# Side-chain swaps in a nanobody against an HSR domain-containing protein

The starting design is a 123-residue nanobody modelled against an HSR domain-containing protein from placental mammals. The target sequence may represent just one domain of that protein.

Target: MFSIGQNKKISHEALLNHFKENKVEIANAITKPFPFLESLRDRSFITEDIYNKSQEAHRNLIPVEKVAYDVLCCLEKTFDRSLLQVLFSRVHLKEYPALIHSDKKLAPHKESRSHKNPPSTEARPACGRARQ

Starting nanobody: QVQLVESGGGLVQAGGSLRLSCAASGFTDELLQSGWYRQAPGKEREFVAAISVEDGSTYYADSVKGRFTISRDNAKNTVYLQMNSLKPEDTAVYYCAVFSLDLSRGLFPHVYWGQGTQVTVSS

Folding the sequences together gives this model.
Amino acid sequence: MFSIGQNKKISHEALLNHFKENKVEIANAITKPFPFLESLRDRSFITEDIYNKSQEAHRNLIPVEKVAYDVLCCLEKTFDRSLLQVLFSRVHLKEYPALIHSDKKLAPHKESRSHKNPPSTEARPACGRARQ
Amino acid sequence: QVQLVESGGGLVQAGGSLRLSCAASGFTDELLQSGWYRQAPGKEREFVAAISVEDGSTYYADSVKGRFTISRDNAKNTVYLQMNSLKPEDTAVYYCAVFSLDLSRGLFPHVYWGQGTQVTVSS
């Protein structure tokens, strides 16, 4: 029998380490600010200040993948398992299909885009977690 | 190892009902969601319904809202699709999909597919 609760054998440290290693790949799949930023704000993973600064950065022509990467860096500092449920929610998998990996035999979507790394970073303010 | 076994498809008259089942086994990682997709001849596979494993939230394509209901039996690790008020345009092969976190392949959801079950709605 499997449920989310039965997967407790995967430690917090192991999940965090994998999250750290994959931030660029996750960010490259985030091709639009909506619903990424709104989902995180509405679930209190980012503050309204971080949300507004991220939208401002995008309006100032910082690529959305770089904005997403910077947000993921903030989320790393307060990482817990519940973040993965939001990142890989149905809403995000619909909008960001590049997050989904599958065997090629019966894929429901076209082949995923190749992963690309952002070329550079801009300095960002320190992040805070919205939840208490 | 991972297996998805679908059942419940068949031939039905318009206005009728069917219930699809998908039994999942062999998963050792975190399950994120289960769902149903369908593919009519000559068309791309399209989303039908999904249910989140964490909180049971459900999602439906506009074309099936109010007629189809997705549910999950956690004890049997089985997802169901109750299809009511069936129309000829619902004719398709229906595929079960399970999204799971697979840490051996990084921190990305991996989708597993069943072999499909045919649903045919005659007018």
């Amino acid at each position: 029998m499997f449920s989310i609760g039965q997967n407790k054998k995967i430690s917090h440290e192991a999940l965090l380490n994998h999250f750290k290693e994959n931030k660029v790949e996750i960010a490259n799949a985030i091709t639009k600010p909506f619903p990424f930023l709104e989902s995180l704000r509405d679930r209190s993973f980012i503050t309204e200040d971080i949300y507004n600064k991220s939208q401002e950065a995008h309006r100032n022509l910082i690529p959305v993948e770089k904005v997403a990467y910077d947000v993921l860096c903030c989320l790393e500092k307060t990482f817990d398992r519940s973040l993965l449920q939001v990142l890989f929610s149905r809403v995000h998998l619909k909008e960001y299909p590049a997050l989904i990996h599958s065997d090629k035999k019966l894929a429901p979507h076209k082949e995923s885009r190749s992963h690309k790394n952002p070329p550079s970073t801009e300095a960002r303010p320190a992040c805070g977690r919205a939840r208490q | 190892q991972v297996q998805l076994v679908e059942s419940g498809g068949g031939l039905v008259q318009a206005g009728g009902s069917l219930r699809l089942s998908c039994a999942a086994s062999g998963f050792t990682d975190e399950l994120l969601q289960s769902g149903w997709y369908r593919q009519a001849p000559g068309k791309e596979r399209e989303f039908v319904a999904a249910i989140s494993v964490e909180d049971g939230s459900t999602y439906y394509a506009d074309s099936v809202k109010g007629r189809f209901t997705i549910s999950r039996d956690n004890a049997k690790n089985t997802v169901y699709l109750q299809m009511n008020s069936l129309k000829p345009e619902d004719t398709a092969v229906y595929y079960c999909a399970v999204f799971s976190l697979d840490l051996s392949r990084g921190l990305f959801p991996h989708v597993y597919w069943g072999q499909g079950t045919q649903v045919t709605v005659s007018s």

None of these nanobodies has been made or assayed; all structures and binding effects are computed. Residues are numbered sequentially along each chain, not by an antibody scheme.

The nanobody leans on the target's helices chiefly through its third binding loop, CDR3. Its Leu107 lies against target His18, Phe19, Asn22 and Leu84, while its Phe108 covers target Asn22, Glu25, Ile26, Leu99 and His101. Binder Pro109, His110 and Val111 hydrogen-bond to the backbone of target His101. In CDR1, Glu30 forms a salt bridge with target Arg81, and Leu32 meets target Phe88. CDR2 reaches target Gln85 and Arg90.

Each mutant is compared with the reference, the best design so far. Swaps always refer to nanobody residues.

## Gly106Tyr

Gly106Tyr weakens the modelled interaction, so the starting design remains the reference. This CDR3 glycine only grazes target His18, and with tyrosine the nanobody cannot be placed reliably. The loop may need glycine's flexibility or lack room for a ring, but there are no trustworthy new contacts to tell us which.

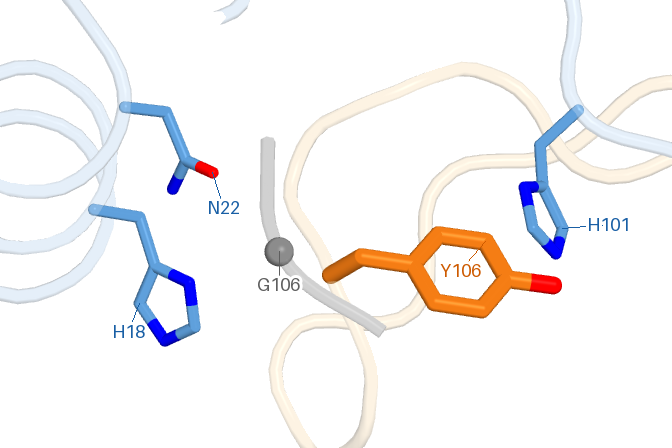
Gly106Tyr, with the old side chain in gray, the new one in orange, and target His18, Asn22 and His101 in blue. Only one of the repeated predictions is pictured each time, with dashes for its possible hydrogen bonds; a bond that most other predictions lack is treated as absent in the text.

## Glu30Asp

Glu30Asp makes little difference to the calculation and is not kept. The shorter CDR1 acid retains the salt bridge to target Arg81 but no longer rests against that residue. As the nanobody shifts, its Phe108 gains contact with target Phe88 and its Leu32 loses it. The charge may matter more here than the length of the side chain.

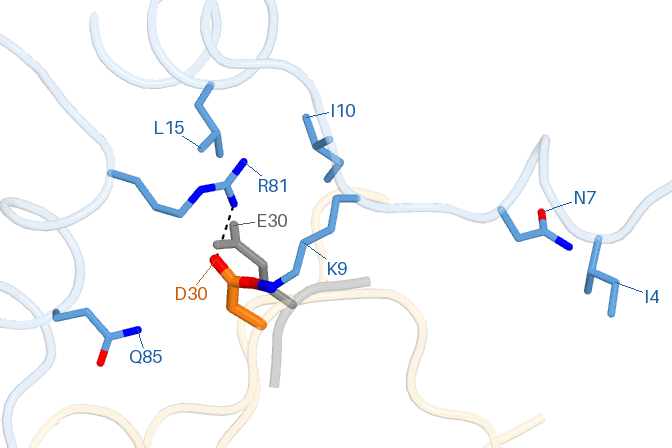
Glu30Asp among target residues including Lys9, Ile10, Arg81 and Gln85.

## Phe99Pro + Leu103Gly

The calculation disfavors Phe99Pro + Leu103Gly, and both CDR3 swaps are dropped. In the reference, binder Phe99 touches target Leu93 and Ile100, and binder Leu103 touches target Ile10, Leu15 and His18. The mutant has no dependable docking geometry. Proline restricts the backbone and glycine removes a hydrophobic side chain, so either or both could be responsible.

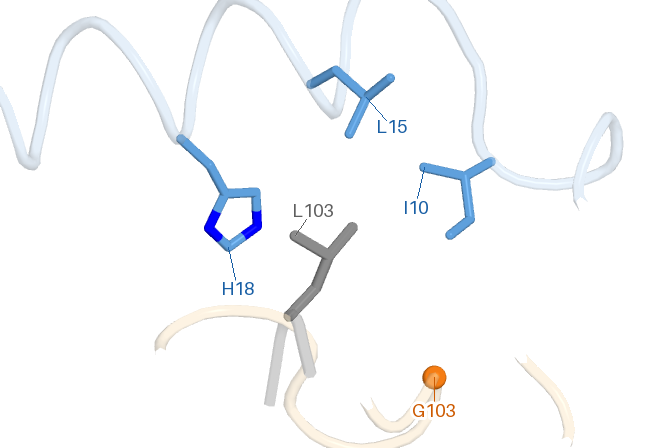
Leu103Gly beside target Ile10, Leu15 and His18, with the mutant laid onto the earlier design's pose.

## Leu31Ile + Leu103Ile

With Leu31Ile + Leu103Ile, predicted binding stays about level and the reference stands. In CDR1, Leu31 brushes target Phe2 and Gln85, whereas isoleucine finds no consistent partner. In the shifted pose, CDR3's Ile103 still meets target Ile10 and His18 but trades target Leu15 for Ala14. Both swaps preserve size and hydrophobicity, which may be why the pair is tolerated.

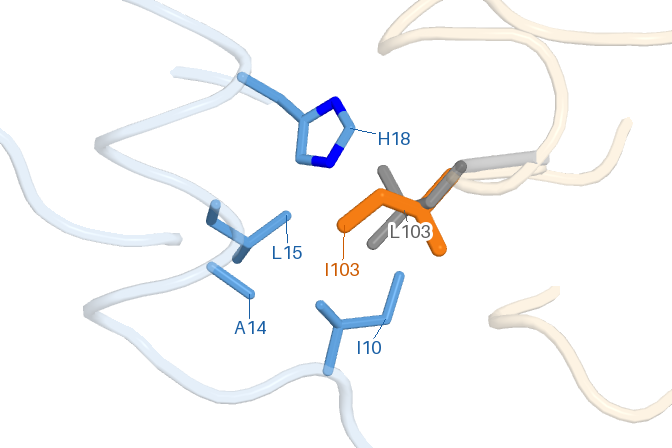
Leu103Ile with target Ile10, Ala14, Leu15 and His18.

## Glu54Ile

Glu54Ile is neither favored nor disfavored by the calculation, and is set aside. The CDR2 glutamate lies against target Gln85, which isoleucine hardly reaches. The pose moves, bringing binder Leu107 onto target Phe88 while other CDR3 contacts lapse, including that of binder Pro109 with target Leu93. The acid at position 54 appears dispensable in this design.

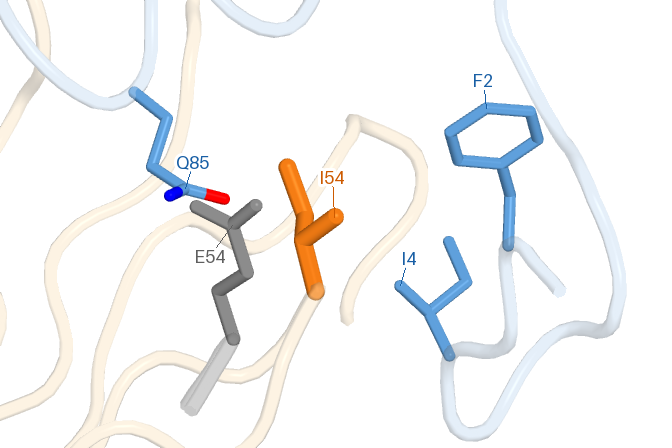
Glu54Ile with target Phe2, Ile4 and Gln85.

## Glu54His

Glu54His leaves the modelled interaction much as it was, so glutamate stays. Histidine takes over the contact with target Gln85, although the nanobody shifts. An acid, an aliphatic side chain and a polar ring all fare similarly, suggesting that this CDR2 position is permissive.

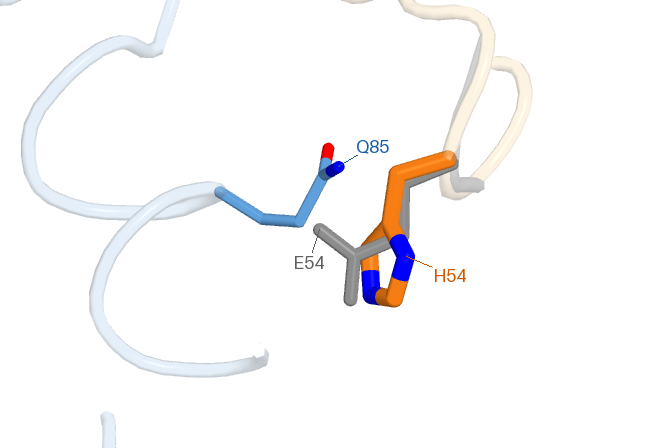
Glu54His beside target Gln85, with the old binder laid onto the new pose.

## Phe99Arg

With Phe99Arg, the modelled interaction gets weaker and the reference is retained. The original CDR3 ring sits against target Leu93 and Ile100, while the mutant gives no reliable arrangement of the complex. A plausible reason is that these hydrophobic neighbors cannot compensate a charged group for the water it must shed.

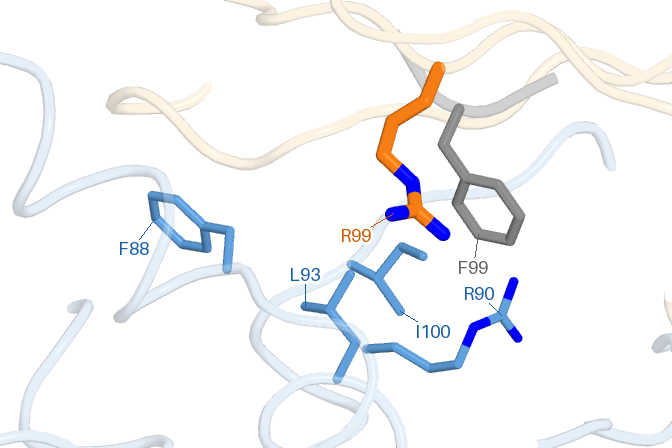
Phe99Arg with target Phe88, Arg90, Leu93 and Ile100.

## Leu32Phe + Phe99Tyr

Leu32Phe + Phe99Tyr strengthens the modelled interaction, and this mutant becomes the reference. Both positions keep their partners: CDR1's Phe32 meets target Phe88, and CDR3's Tyr99 meets target Leu93 and Ile100. The pose shifts so that binder Glu30 reaches target Lys9 and Ile10, hydrogen-bonding to the latter's backbone. Binder Gln33 and Tyr59 stop resting on target Arg90, and binder Leu103 leaves target Leu15.

Pairing an aromatic ring with target Phe88 could improve the fit, but the swaps arrive together and neither can be credited alone.

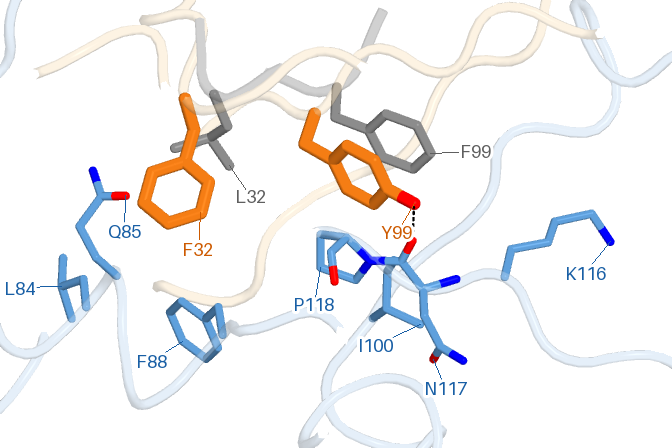
Leu32Phe + Phe99Tyr among target residues including Leu84, Gln85, Phe88 and Ile100.

## Tyr99Val

The calculation favors Tyr99Val, which joins Phe32 in the new reference. Tyrosine lies against target Leu93 and Ile100, yet valine only skims Leu93, so the local contacts do not explain the gain.

Elsewhere, backbone hydrogen bonds form from binder Gly26 to target Gln6 and from binder Leu31 to target Gln85. Binder Asp29 meets target Lys9 as binder Glu30 loses contacts along that stretch. A smaller, still hydrophobic residue in CDR3 may let the whole nanobody settle differently, without arginine's charge or proline's backbone restraint.

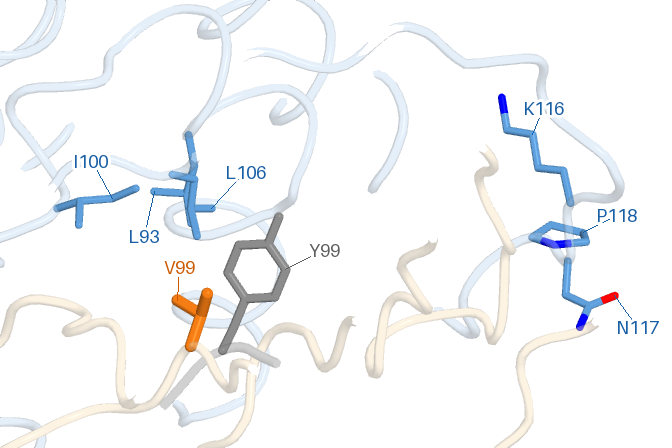
Tyr99Val among target residues including Leu93, Ile100 and Leu106.

## Ser52Pro + Ser57Asn

Ser52Pro + Ser57Asn has no clear effect on predicted binding and is not carried forward. Neither CDR2 serine contacts the target consistently. Proline now meets target Arg90, while asparagine still lacks a steady partner. The shifted nanobody loses the contacts of its Gly26, Asp29 and Asn77 with target Gln6, Lys9 and Asn7, respectively, perhaps offsetting the new one.

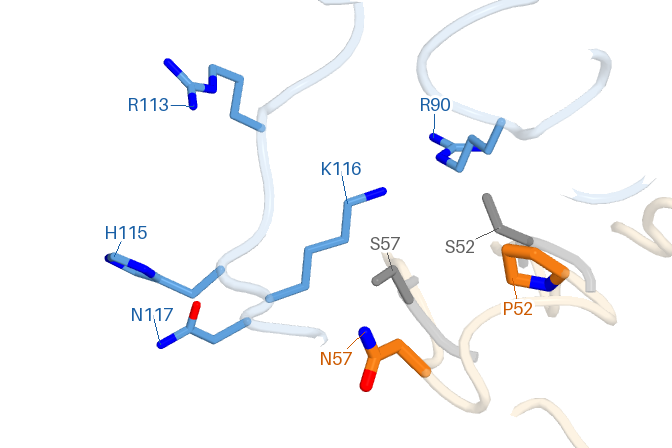
Ser52Pro + Ser57Asn with target Arg90, Arg113, His115, Lys116 and Asn117.

## Thr28Ala

Thr28Ala comes out roughly even in the calculation, leaving the reference in place. The CDR1 threonine rests on target Ile10, whereas alanine only brushes target Gly5. As the pose moves, binder Gly26, Asp29 and Asn77 lose the same contacts as in the previous mutant. In exchange, binder Glu30, Val99 and Phe108 engage target Gln85, Ile100 and Phe88, respectively. Contacts near the target's N-terminus seem replaceable.

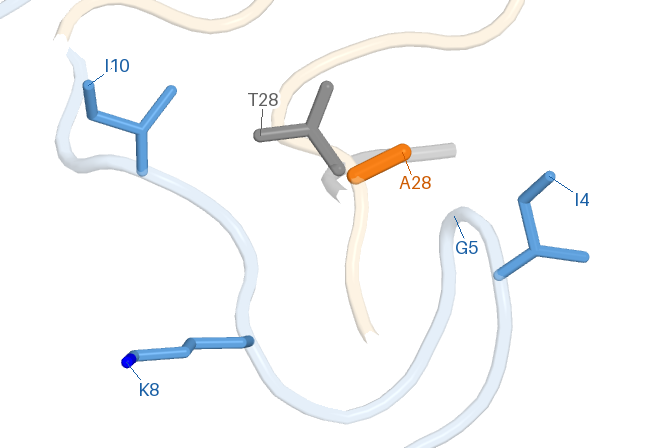
Thr28Ala with target Ile4, Gly5, Lys8 and Ile10.

## Leu107Phe

Leu107Phe makes the modelled interaction much stronger and is adopted into the reference. Leucine at this CDR3 position touches target His18, Phe19 and Leu84. Phenylalanine keeps these and extends to target Asn22, Ile26 and Phe88. The broad ring probably fills a largely hydrophobic pocket between helices more completely, with aromatic neighbors to lean against.

Contacts also change farther away. Binder Ala24 and Thr28 meet target Ile4, and the backbone of binder Asp29 hydrogen-bonds to target Arg81, while binder Gly26, Asp29 and Asn77 give up their links to target Gln6, Lys9 and Asn7.

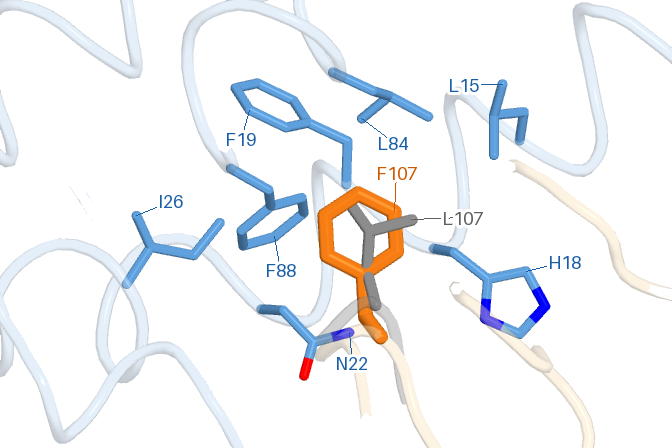
Leu107Phe with target Leu15, His18, Phe19, Asn22, Ile26, Leu84 and Phe88.

## Phe108Ser

Phe108Ser is heavily disfavored by the calculation and is discarded. This CDR3 ring spans target Asn22, Glu25, Ile26, Phe88, Leu99 and His101, while serine makes only glancing contact with the last two. The recently gained CDR1-side contacts with target Ile4 and Arg81 also disappear, though binder Phe27 gains a backbone hydrogen bond to target Asn7 and binder Pro109 reaches target Ile100. A small polar side chain probably leaves too much of the ring's footprint uncovered.

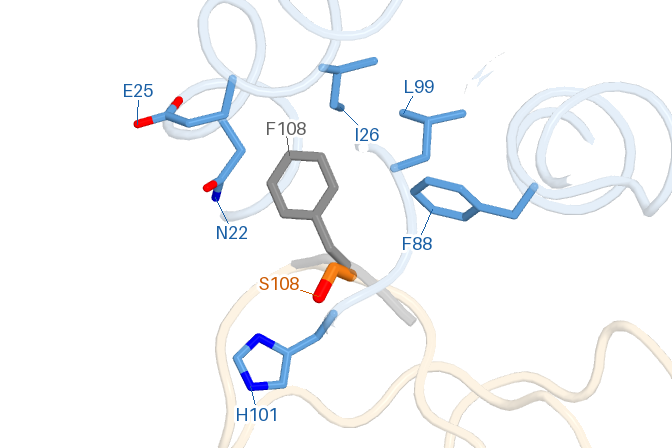
Phe108Ser with target Asn22, Glu25, Ile26, Phe88, Leu99 and His101.

## Glu30Arg

Reversing a CDR1 charge with Glu30Arg weakens the modelled interaction, so the reference holds. Glutamate forms a salt bridge with target Arg81 and a hydrogen bond with target Gln85. Arginine lies against both but makes neither bond. Binder Asp29 trades its backbone hydrogen bond to target Arg81 for a salt bridge, and binder Ala24 and Thr28 leave target Ile4. Taken with the earlier tolerance of aspartate, this suggests that position 30 benefits from a negative charge.

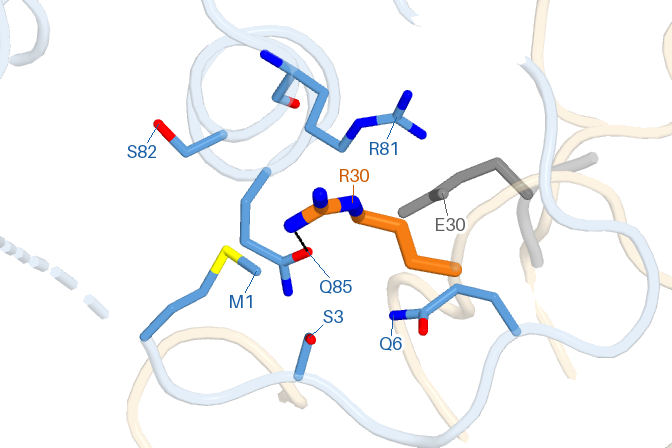
Glu30Arg among target residues including Arg81, Ser82 and Gln85.

## Thr58Phe

After Thr58Phe, predicted binding is essentially unchanged, and the swap is not kept. The CDR2 threonine has a backbone-to-backbone hydrogen bond and a further hydrogen bond with target Ser114. Phenylalanine keeps only the former, but adds a backbone bond and packing with target His115. Binder Val53 and Glu54 also gain contacts with target Gln85 and Ser89, respectively. Backbone pairing may explain why such different side chains serve about equally well.

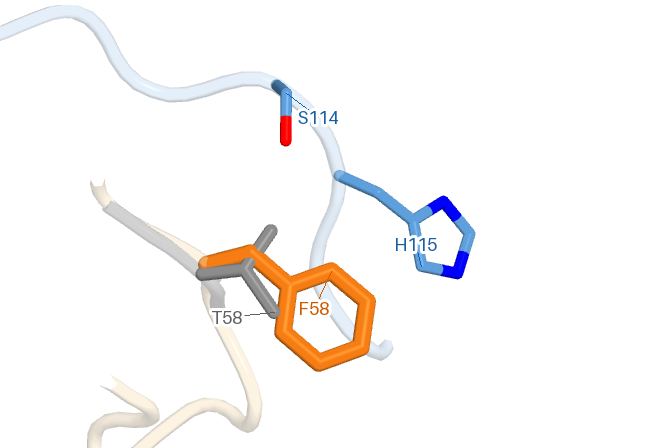
Thr58Phe beside target Ser114 and His115.

## The resulting design

The best design overall carries Leu32Phe + Phe99Val + Leu107Phe. Its modelled interaction is far stronger than that of the starting nanobody, and its interface is predicted with confidence.

Final nanobody: QVQLVESGGGLVQAGGSLRLSCAASGFTDELFQSGWYRQAPGKEREFVAAISVEDGSTYYADSVKGRFTISRDNAKNTVYLQMNSLKPEDTAVYYCAVVSLDLSRGFFPHVYWGQGTQVTVSS

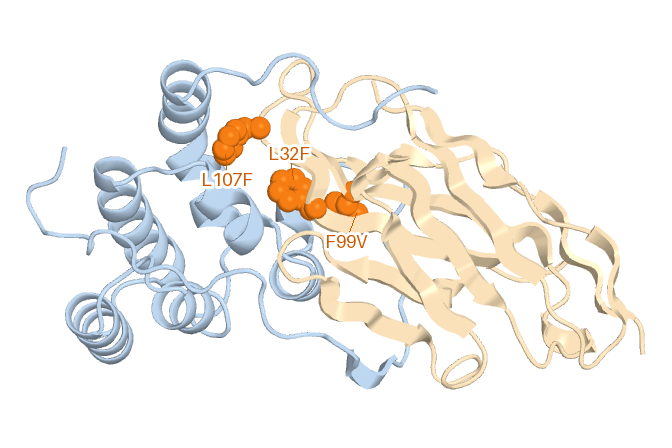
The whole final complex, with the target in pale blue, the binder in pale orange, and the side chains changed by Leu32Phe + Phe99Val + Leu107Phe as orange spheres.

## What this target wants from a binder

Above all, the predictions favor neighboring aromatic rings at binder positions 107 and 108, covering the helical surface around target Phe19, Asn22, Ile26 and Phe88. Binder Pro109 and His110 secure the adjoining loop to the backbone of target His101. Binder Phe32 adds a ring against target Leu84, Gln85 and Phe88, although its separate contribution is unknown.

Around this core, the calculations favor an acid at binder position 30, facing target Arg81, and an uncharged residue at 99, where compact valine outperforms tyrosine. Leucine or isoleucine appears suitable at binder position 103. Binder positions 28, 31, 52, 54, 57 and 58 accept the swaps tried, some only as pairs, without clear predicted gain.

The changes to avoid in the binder, according to the predictions, are shrinking Phe108 to serine, placing arginine at 30 or 99, replacing Gly106 with a bulky tyrosine, and combining proline at 99 with glycine at 103.